# Substitutions in an antibody Fv against an inhibitor I66 domain protein

The antibody covered a surface built mostly from loops, where leucines and a proline lay among charged side chains, beside a tyrosine and a phenylalanine on strands. This surface belonged to an inhibitor I66 domain-containing protein from Pleosporineae.

Target sequence: MSENMDSLPKPFTIEIDGNPISKIDAVPEGREQAKIGSEPAVFELKNGRLQCDGHILARAMLEDRSLLPKRVYWYPAGTTEQTQDVTASKHGEEYRLHFSNCPLTAKEEGVFAEMLDRDDHSKVVLKMQ

Starting Fv: VH: QVQLQESGPGLVKPSQTLSLTCSFSGFSLSTEYVKVGWIRQPSGKGLEWLAHIHDYIPDLYNPSLKSRLTISKDTSKNQVSLKITSVTAADTAVYFCARYDLDFIIYDSWGQGTLVTVSS VL: DIQMTQSTSSLSASVGDRVTITCRASQSIGTAVNWYQQKPGKAVKLLIYWSSRLLSGVPSRFSGSGSGTDYTLTISSLQQEDFATYFCQQAIDDALTFGQGTKLEIK

Predicted starting complex, target first:
């Protein structure tokens, strides 16, 4: 439970309140916010890098310092942008992702990291493949 | 297009409260990932950030001035207001409002500024 | 608090000159520096963000560099419309601070 893993053994999809994080056809040169949608992205977590087809899913290293939810972005393979690592913990037979100690949420289809300790957190499910 | 316009009293007597209003168009605090901020510039001097406001997170103030500042909003009118209590000649400046983009951490649109003079 | 220092308050130059304006942060802030242009009676304009990223629509004669504590804004061939005051701004701390400004004047 207190383990903070930077890698998971199998690929997985991520659902937020029953809706998968969708794959992206192409990542613009800079970055693009991740969205929920109907075509699930299949992720691997290795050495703190959460990836789908080489594209990285992460929070930006440079963020505003308020407690507003932080956008979670796709970055293209080979990006030179600095990003924050993603970790996981195991709770029974389930895994939970941590975006710098923050859980995921979705707002208006956009994927965010929730900065507040809320009673009504989104239900995030990793479905191991 | 994003536009911001400051309005203020022009002249304020020492010890009174200075009130400023920023009216903006082309964006909304409730639907976009932005803040509105106030920045001032005394004549011939640099820029000094005063405060930020967002729709639903706590207001943020310059710590050196926090006890004298109040920022507020009227989201239905696309307006933000700033009050500065107990003014002195040191508060004489051009006052700007600007949109602060939370994704890029930049002031991407500024008003033209409004001059406020504190006359003794 | 992070202080931003522009040690040169005014700089004289001629059209066509290469001009460099400097800014120093009181501690390391990486690439969290933005540059703004101010002309009298006009809205302040963003030029450069994240130390070196040129805002779309800004002429390519403007460039920025720096990481750590020392930052520069460079104008490669000065034009008449570039005579203005330039401010750096740190973007890492909640108490957002600006440099004192550097006024670029006709020689």
């Amino acid at each position: 439970m207190s383990e903070n893993m930077d890698s998971l053994p199998k690929p997985f999809t991520i659902e937020i309140d029953g809706n998968p994080i969708s794959k992206i056809d192409a990542v613009p040169e800079g970055r693009e916010q991740a969205k929920i949608g109907s075509e699930p992205a299949v992720f691997e977590l290795k050495n703190g890098r959460l990836q789908c087809d080489g594209h990285i899913l992460a929070r930006a290293m440079l963020e505003d310092r308020s407690l507003l939810p932080k956008r979670v972005y796709w970055y293209p393979a080979g990006t030179t942008e600095q990003t924050q690592d993603v970790t996981a913990s195991k709770h029974g037979e389930e895994y939970r992702l941590h975006f710098s100690n923050c859980p995921l949420t979705a707002k208006e289809e956009g994927v965010f990291a929730e900065m507040l300790d809320r009673d009504d957190h989104s239900k995030v499910v990793l479905k191991m493949q | 297009q994003v536009q911001l316009q400051e309005s203020g009293p022009g002249l304020v007597k020492p010890s009174q409260t200075l009130s400023l209003t920023c009216s903006f168009s082309g964006f909304s605090l409730s639907t976009e990932y932005v803040k509105v901020g106030w920045i001032r510039q005394p004549s011939g001097k640099g820029l000094e950030w005063l405060a930020h406001i967002h729709d639903y997170i706590p207001d943020l103030y310059n710590p050196s001035l926090k006890s004298r500042l109040t920022i507020s909003k009227d989201t239905s009118k696309n307006q933000v207001s700033l009050k500065i209590t107990s003014v002195t000649a040191a508060d004489t400046a051009v006052y700007f409002c600007a949109r602060y983009d939370l994704d890029f951490i930049i002031y991407d649109s500024w008003g033209q500024g409004t001059l406020v003079t504190v006359s003794s | 608090d992070i202080q931003m220092t522009q040690s040169t308050s005014s700089l004289s130059a001629s059209v066509g000159d290469r001009v460099t304006i400097t800014c120093r942060a009181s501690q390391s802030i990486g690439t969290a520096v933005n540059w703004y242009q101010q002309k009298p009676g006009k809205a302040v304009k963003l030029l450069i963000y994240w130390s070196s990223r040129l805002l779309s629509g800004v002429p390519s004669r403007f460039s920025g560099s720096g990481s750590g504590t020392d930052y520069t804004l460079t104008i490669s061939s000065l034009q008449q419309e570039d005579f203005a005051t330039y401010f750096c701004q740190q973007a890492i701390d909640d108490a957002l601070t600006f440099g004192q400004g550097t006024k670029l004047e006709i020689k």

Nothing was measured; all structures and effects on binding were computed. Antibody residues are labeled heavy or light and numbered sequentially along each chain, and residues without a chain label belong to the target.

At the start, heavy Tyr33, His54, Tyr56 and Ile57 gathered around the target's Leu68. CDR-H3 reached Arg31, Arg71, Tyr73 and the stretch from Leu62 to Asp64, while the light chain met the target at Arg31, Leu62 and Arg65. Each mutant was built on the best design so far, called the parent sequence, and compared with it.

## Light R53H

Light Arg53, in CDR-L2, had no lasting contact with the target. Predicted binding under R53H was greatly improved, and this mutant became the parent sequence.

The histidine only grazed Gln82, while elsewhere heavy Glu32 settled against Leu68. Removing a positive charge may have suited an arginine-rich site, but the contacts did not explain so large a gain.

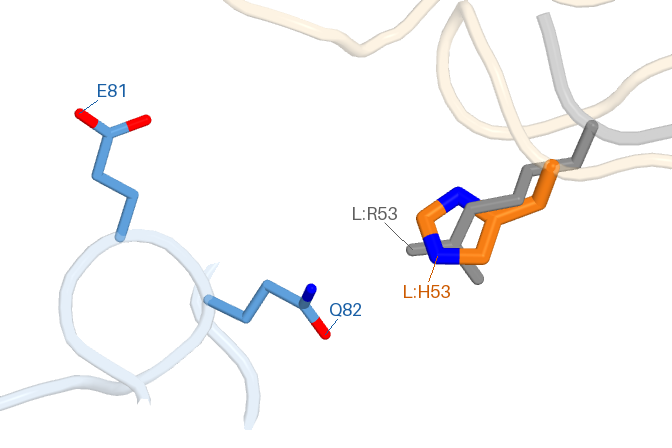
Light R53H with Glu81 and Gln82, showing the old side chain in gray, the new one in orange and target residues in blue. These views use one predicted model apiece and draw its polar contacts as dashes; the text follows the consensus of the predictions, so the two can differ.

## Light I92F

Light Ile92, in CDR-L3, made a backbone hydrogen bond to Arg65. When I92F was modeled, the complex was stabilized, and the substitution was carried forward.

Phenylalanine kept that bond, and light Asp94 lost its packing against Arg65. No new contact accounted for the gain. Possibly the loop sat more comfortably without a beta-branched side chain, which restricts the backbone.

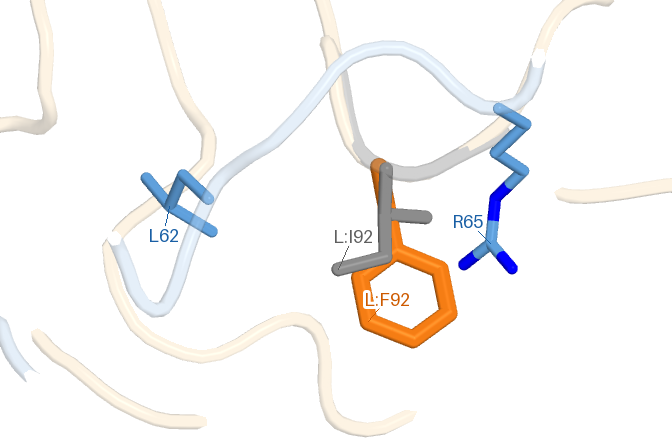
Light I92F with the target's Leu62 and Arg65.

## Heavy Y33W

Heavy Tyr33, in CDR-H1, lay against Leu68, Pro69, Arg71 and Phe112 and hydrogen-bonded to the Pro69 backbone. Y33W was predicted to yield a much looser binder, so the parent sequence stayed.

The mutant could not be placed reliably on the target. Tryptophan is aromatic too, but it is larger and lacks the hydroxyl, so it probably could not reproduce tyrosine's fit.

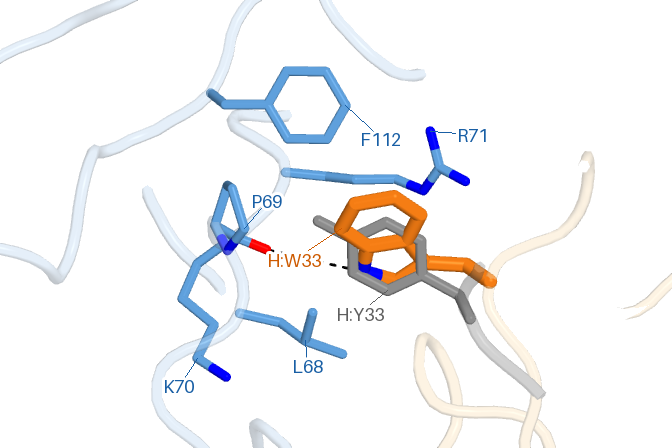
Heavy Y33W among Leu68, Pro69, Lys70, Arg71 and Phe112 of the target.

## Heavy D103T + light F92W

Heavy Asp103, in CDR-H3, rested against Arg71, formed a salt bridge with it and made a backbone hydrogen bond to Arg31. Light Phe92 had its backbone bond to Arg65. Predicted affinity for D103T + F92W was severely compromised, and neither substitution was kept.

The antibody took a different pose. Heavy Thr103 packed against Leu67 and bonded to it backbone to backbone, while light Trp92 made a similar bond with Arg65 and touched Glu63 and Asp64. Losing the salt bridge was a plausible cause, though the two effects could not be separated.

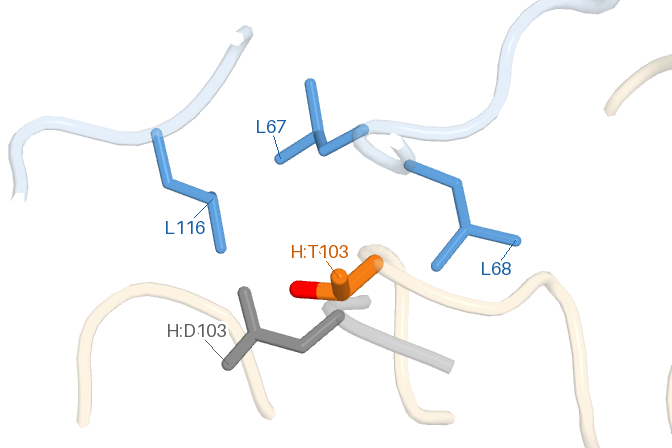
Heavy D103T with the target's Leu67, Leu68 and Leu116, the old binder laid onto the new pose.

## Heavy Y56F

Heavy Tyr56, in CDR-H2, was part of the cluster around Leu68. Relative to the parent sequence, Y56F seemed to disfavor complex formation in the model, and it was dropped.

Phenylalanine made no steady contact, although neighboring heavy Ile57 gained one with Ser66. The hydroxyl may have helped orient the ring toward Leu68, even without a hydrogen bond to the target.

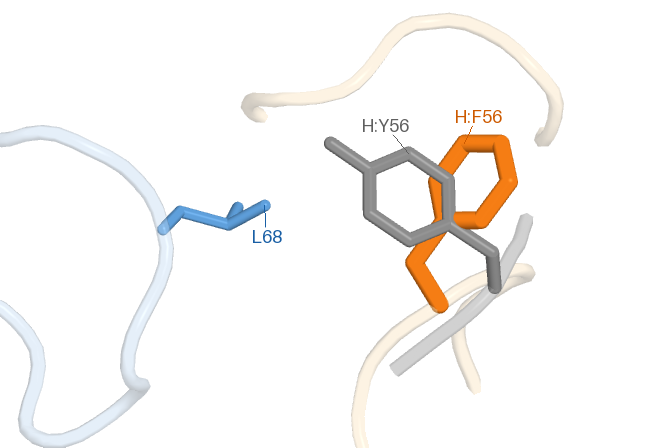
Heavy Y56F beside the target's Leu68.

## Heavy Y56M + heavy D103Y

This pair replaced heavy Tyr56, which leaned on Leu68, and heavy Asp103, the partner of Arg31 and Arg71. Computed binding under Y56M + D103Y was greatly impaired, and the parent sequence was retained.

No trustworthy pose emerged. A flexible chain had replaced a flat ring, and a bulky neutral residue had replaced a small acid. Either change, or both, could have been responsible.

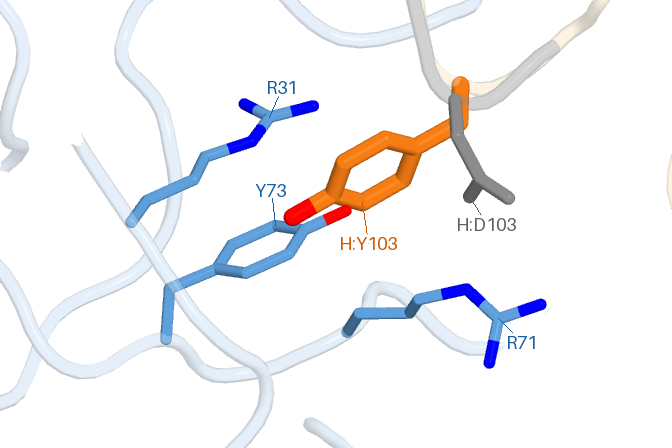
Heavy D103Y with the target's Arg31, Arg71 and Tyr73, the mutant laid onto the earlier design's pose.

## Heavy L102I + light H53S

Heavy Leu102, in CDR-H3, packed against Asp64, and light His53 brushed Gln82. When L102I + H53S was modeled, the complex was strongly destabilized, and the pair was set aside.

The pose was too uncertain to interpret. Isoleucine branches closer to the backbone than leucine and may have distorted CDR-H3, while serine removed a histidine that had been favorable. Neither could be blamed alone.

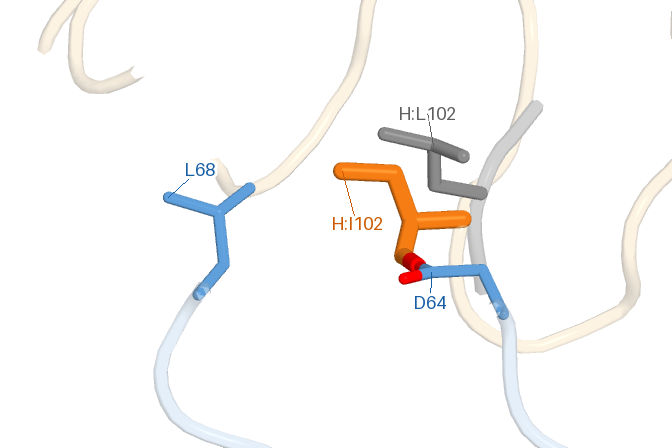
Heavy L102I with the target's Asp64 and Leu68.

## Heavy Y33F

Y33F removed only the hydroxyl of heavy Tyr33, the residue that bonded to the Pro69 backbone and nestled among Leu68, Pro69, Arg71 and Phe112. Applied to this binder, it yielded a far looser predicted complex and was not kept.

No dependable pose was found. Because the ring remained, the result suggested that the hydroxyl and its hydrogen bond were central to holding the antibody in place.

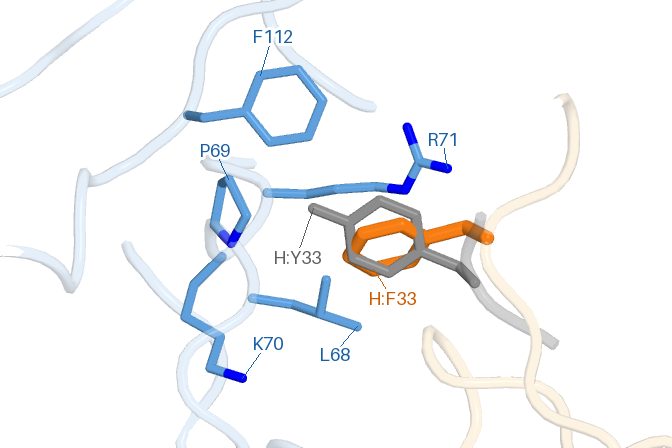
Heavy Y33F with the target's Leu68, Pro69, Lys70, Arg71 and Phe112.

## Heavy E32L + heavy I105L

In the parent sequence, heavy Glu32 of CDR-H1 formed a salt bridge with Lys107, and heavy Ile105 of CDR-H3 touched Leu62 and Glu63. Predicted affinity for E32L + I105L was improved, and both substitutions entered the parent sequence.

Heavy Leu32 gave up the salt bridge and joined the cluster around Leu68, while heavy Leu105 kept the old contacts and added Asp64. Exposed salt bridges often contribute little because water competes for both charges, so better packing may have outweighed the loss. Which leucine mattered more remained unknown.

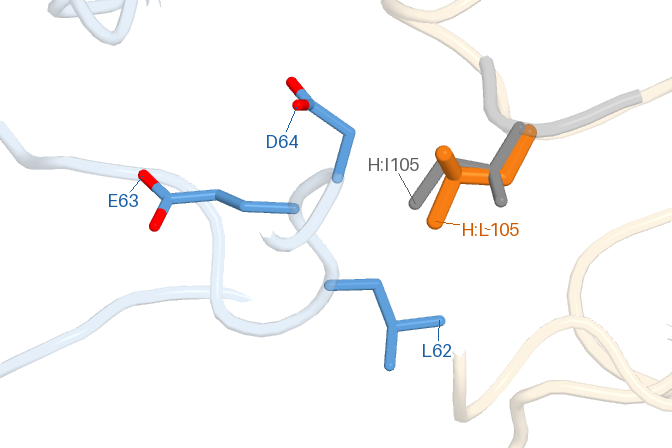
Heavy I105L along the target's Leu62, Glu63 and Asp64.

## Heavy D103E

D103E lengthened heavy Asp103, which engaged Arg31 and Arg71, by one methylene group. Relative to the parent sequence, it appeared to disfavor the modeled complex, and aspartate stayed.

Glutamate preserved the backbone bond, the packing and the salt bridge, and light His53 gained a hydrogen bond to Glu81. The contacts thus did not explain the decline, although fitting a longer acid into the same space may have introduced strain.

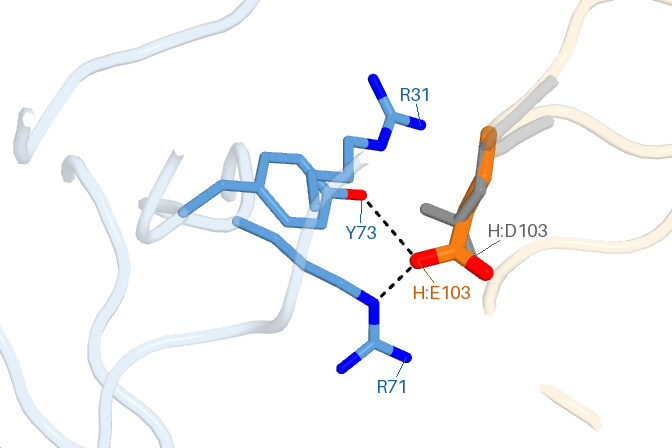
Heavy D103E with the target's Arg31, Arg71 and Tyr73.

## Light F92D

F92D put an acid in place of light Phe92, which held Arg65 through a backbone hydrogen bond. Predicted binding was essentially preserved, and the parent sequence kept phenylalanine.

Aspartate retained the bond and added a salt bridge with Arg65, while heavy Ile57 touched Ser66. The new attraction may have merely repaid the cost of stripping water from the charges. An aromatic ring was apparently not required here.

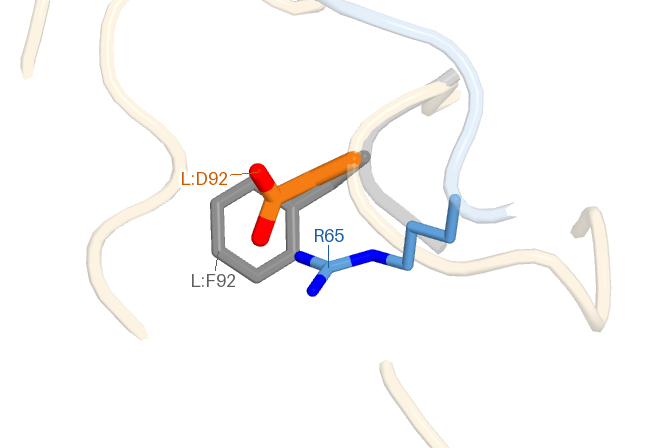
Light F92D beside the target's Arg65.

## Heavy L102N

Heavy Leu102, resting against Asp64, was exchanged for a polar residue of similar size. When L102N was modeled, the complex was greatly destabilized, and leucine was retained.

Asparagine hydrogen-bonded to Asp64 and touched Leu68, but the pose shifted. Heavy Leu32, Tyr33 and Tyr56 all lost the target's Leu68, with heavy Leu32 moving onto Pro69, Lys107 and Phe112. The new bond probably could not compensate for the disrupted hydrophobic cluster.

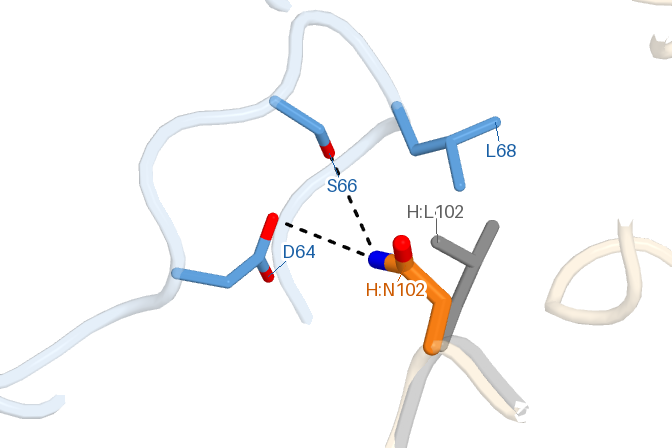
Heavy L102N with the target's Asp64, Ser66 and Leu68, the old binder laid onto the new pose.

## Heavy Y33I + light A32I

Heavy Tyr33 contacted Leu68, Arg71, Phe112 and the Pro69 backbone, while light Ala32, in CDR-L1, sat against Leu62. Y33I + A32I was computed to yield a much looser binder and was not carried forward.

The model settled on no reliable pose. Given the other substitutions at heavy position 33, losing tyrosine was probably enough, which left the effect of enlarging light Ala32 unresolved.

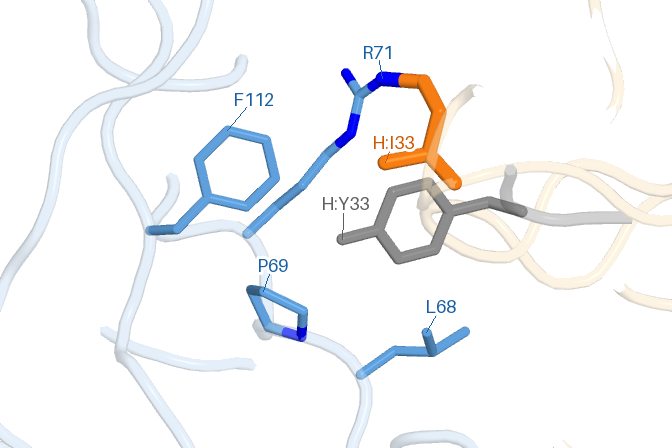
Heavy Y33I with the target's Leu68, Pro69, Arg71 and Phe112.

## Heavy F104V

Heavy Phe104, in CDR-H3, made only glancing contact with Arg31. Predicted affinity for F104V was about unaltered, and the parent sequence stood.

Valine had no persistent contact, while heavy Ile57 reached Ser66 and light His53 hydrogen-bonded to Glu81. The ring likely contributed little, despite lying between residues that engaged the target closely.

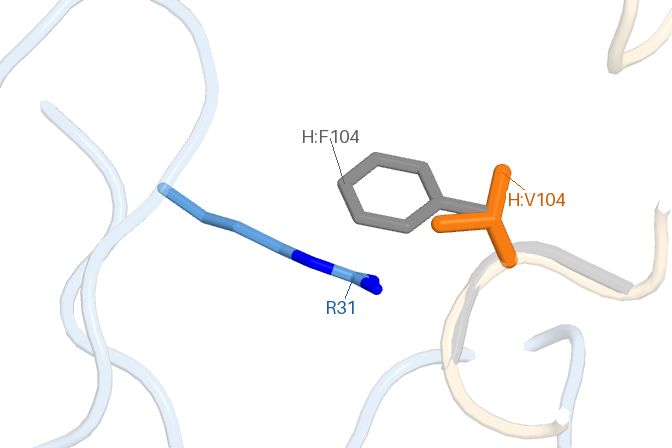
Heavy F104V with the target's Arg31.

## Heavy Y33D

Y33D placed a short acid where heavy Tyr33 had packed against Leu68, Arg71 and Phe112 and bonded to the Pro69 backbone. Relative to the parent sequence, it was predicted to strongly disfavor complex formation, and it was discarded.

Aspartate lay against Arg71 and formed a salt bridge with it, but lost the other contacts. Heavy Leu32 also moved from Leu68 to Phe112. Charge pairing seemed a poor replacement for tyrosine's reach and shape.

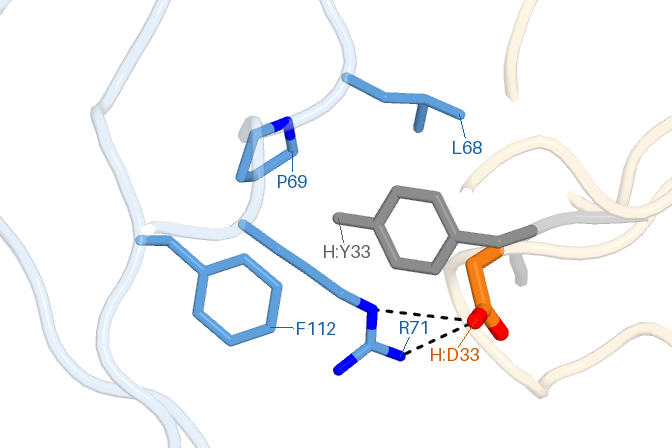
Heavy Y33D with the target's Leu68, Pro69, Arg71 and Phe112.

## Heavy Y56I + heavy D103F

Heavy Tyr56 flanked Leu68, and heavy Asp103 linked Arg31 and Arg71. Modeled binding under Y56I + D103F was severely impaired, leaving the parent sequence unchanged.

No convincing pose was obtained. Phenylalanine could not supply the salt bridge, and isoleucine may have fitted poorly against Leu68, but their shares of the loss were unknown.

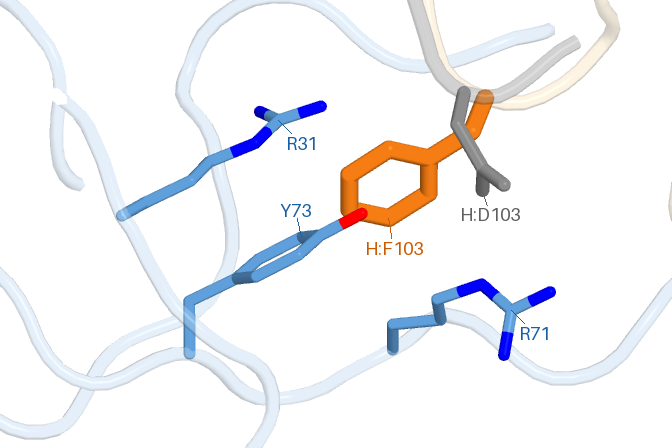
Heavy D103F with the target's Arg31, Arg71 and Tyr73, the mutant laid onto the earlier design's pose.

## Light R53H + light I92F + heavy E32L + heavy I105L

The best design of the series carried these four substitutions. Its predicted binding ranked far above that of the starting Fv, and its interface was modeled with confidence.

Final Fv: VH: QVQLQESGPGLVKPSQTLSLTCSFSGFSLSTLYVKVGWIRQPSGKGLEWLAHIHDYIPDLYNPSLKSRLTISKDTSKNQVSLKITSVTAADTAVYFCARYDLDFLIYDSWGQGTLVTVSS VL: DIQMTQSTSSLSASVGDRVTITCRASQSIGTAVNWYQQKPGKAVKLLIYWSSHLLSGVPSRFSGSGSGTDYTLTISSLQQEDFATYFCQQAFDDALTFGQGTKLEIK

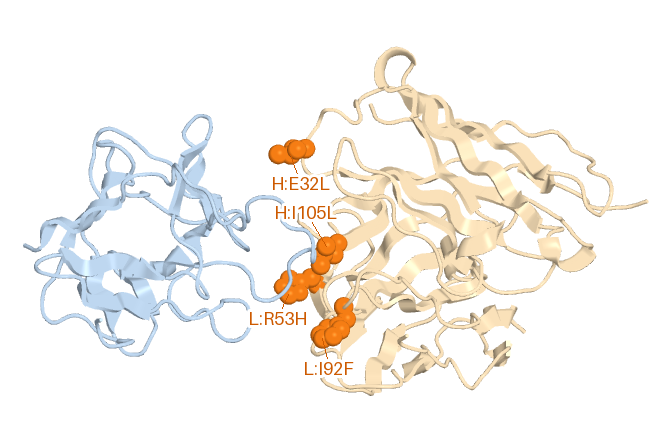
The whole final complex, with the target in pale blue, the binder in pale orange and side chains that differ from the start as orange spheres.

## What the target wanted from a binder

The predictions favored tyrosine at heavy 33, combining ring packing with a hydrogen bond to the Pro69 backbone, and aspartate at heavy 103, a short acid facing Arg71. They also favored leucine at heavy 102 against Asp64 and tyrosine at heavy 56 against Leu68. Leucines at heavy 32 and 105, tested only together, added packing on the same target loop.

In the light chain, histidine was much preferred to arginine at position 53, for reasons the contacts left open. Light 92 did about equally well with phenylalanine or aspartate, both keeping the backbone bond to Arg65, and heavy 104 tolerated valine.

The predictions argued against replacing heavy Tyr33, Tyr56 or Asp103 even with close chemical relatives, and against trading the packing around the target's Leu68 for a new hydrogen bond or salt bridge.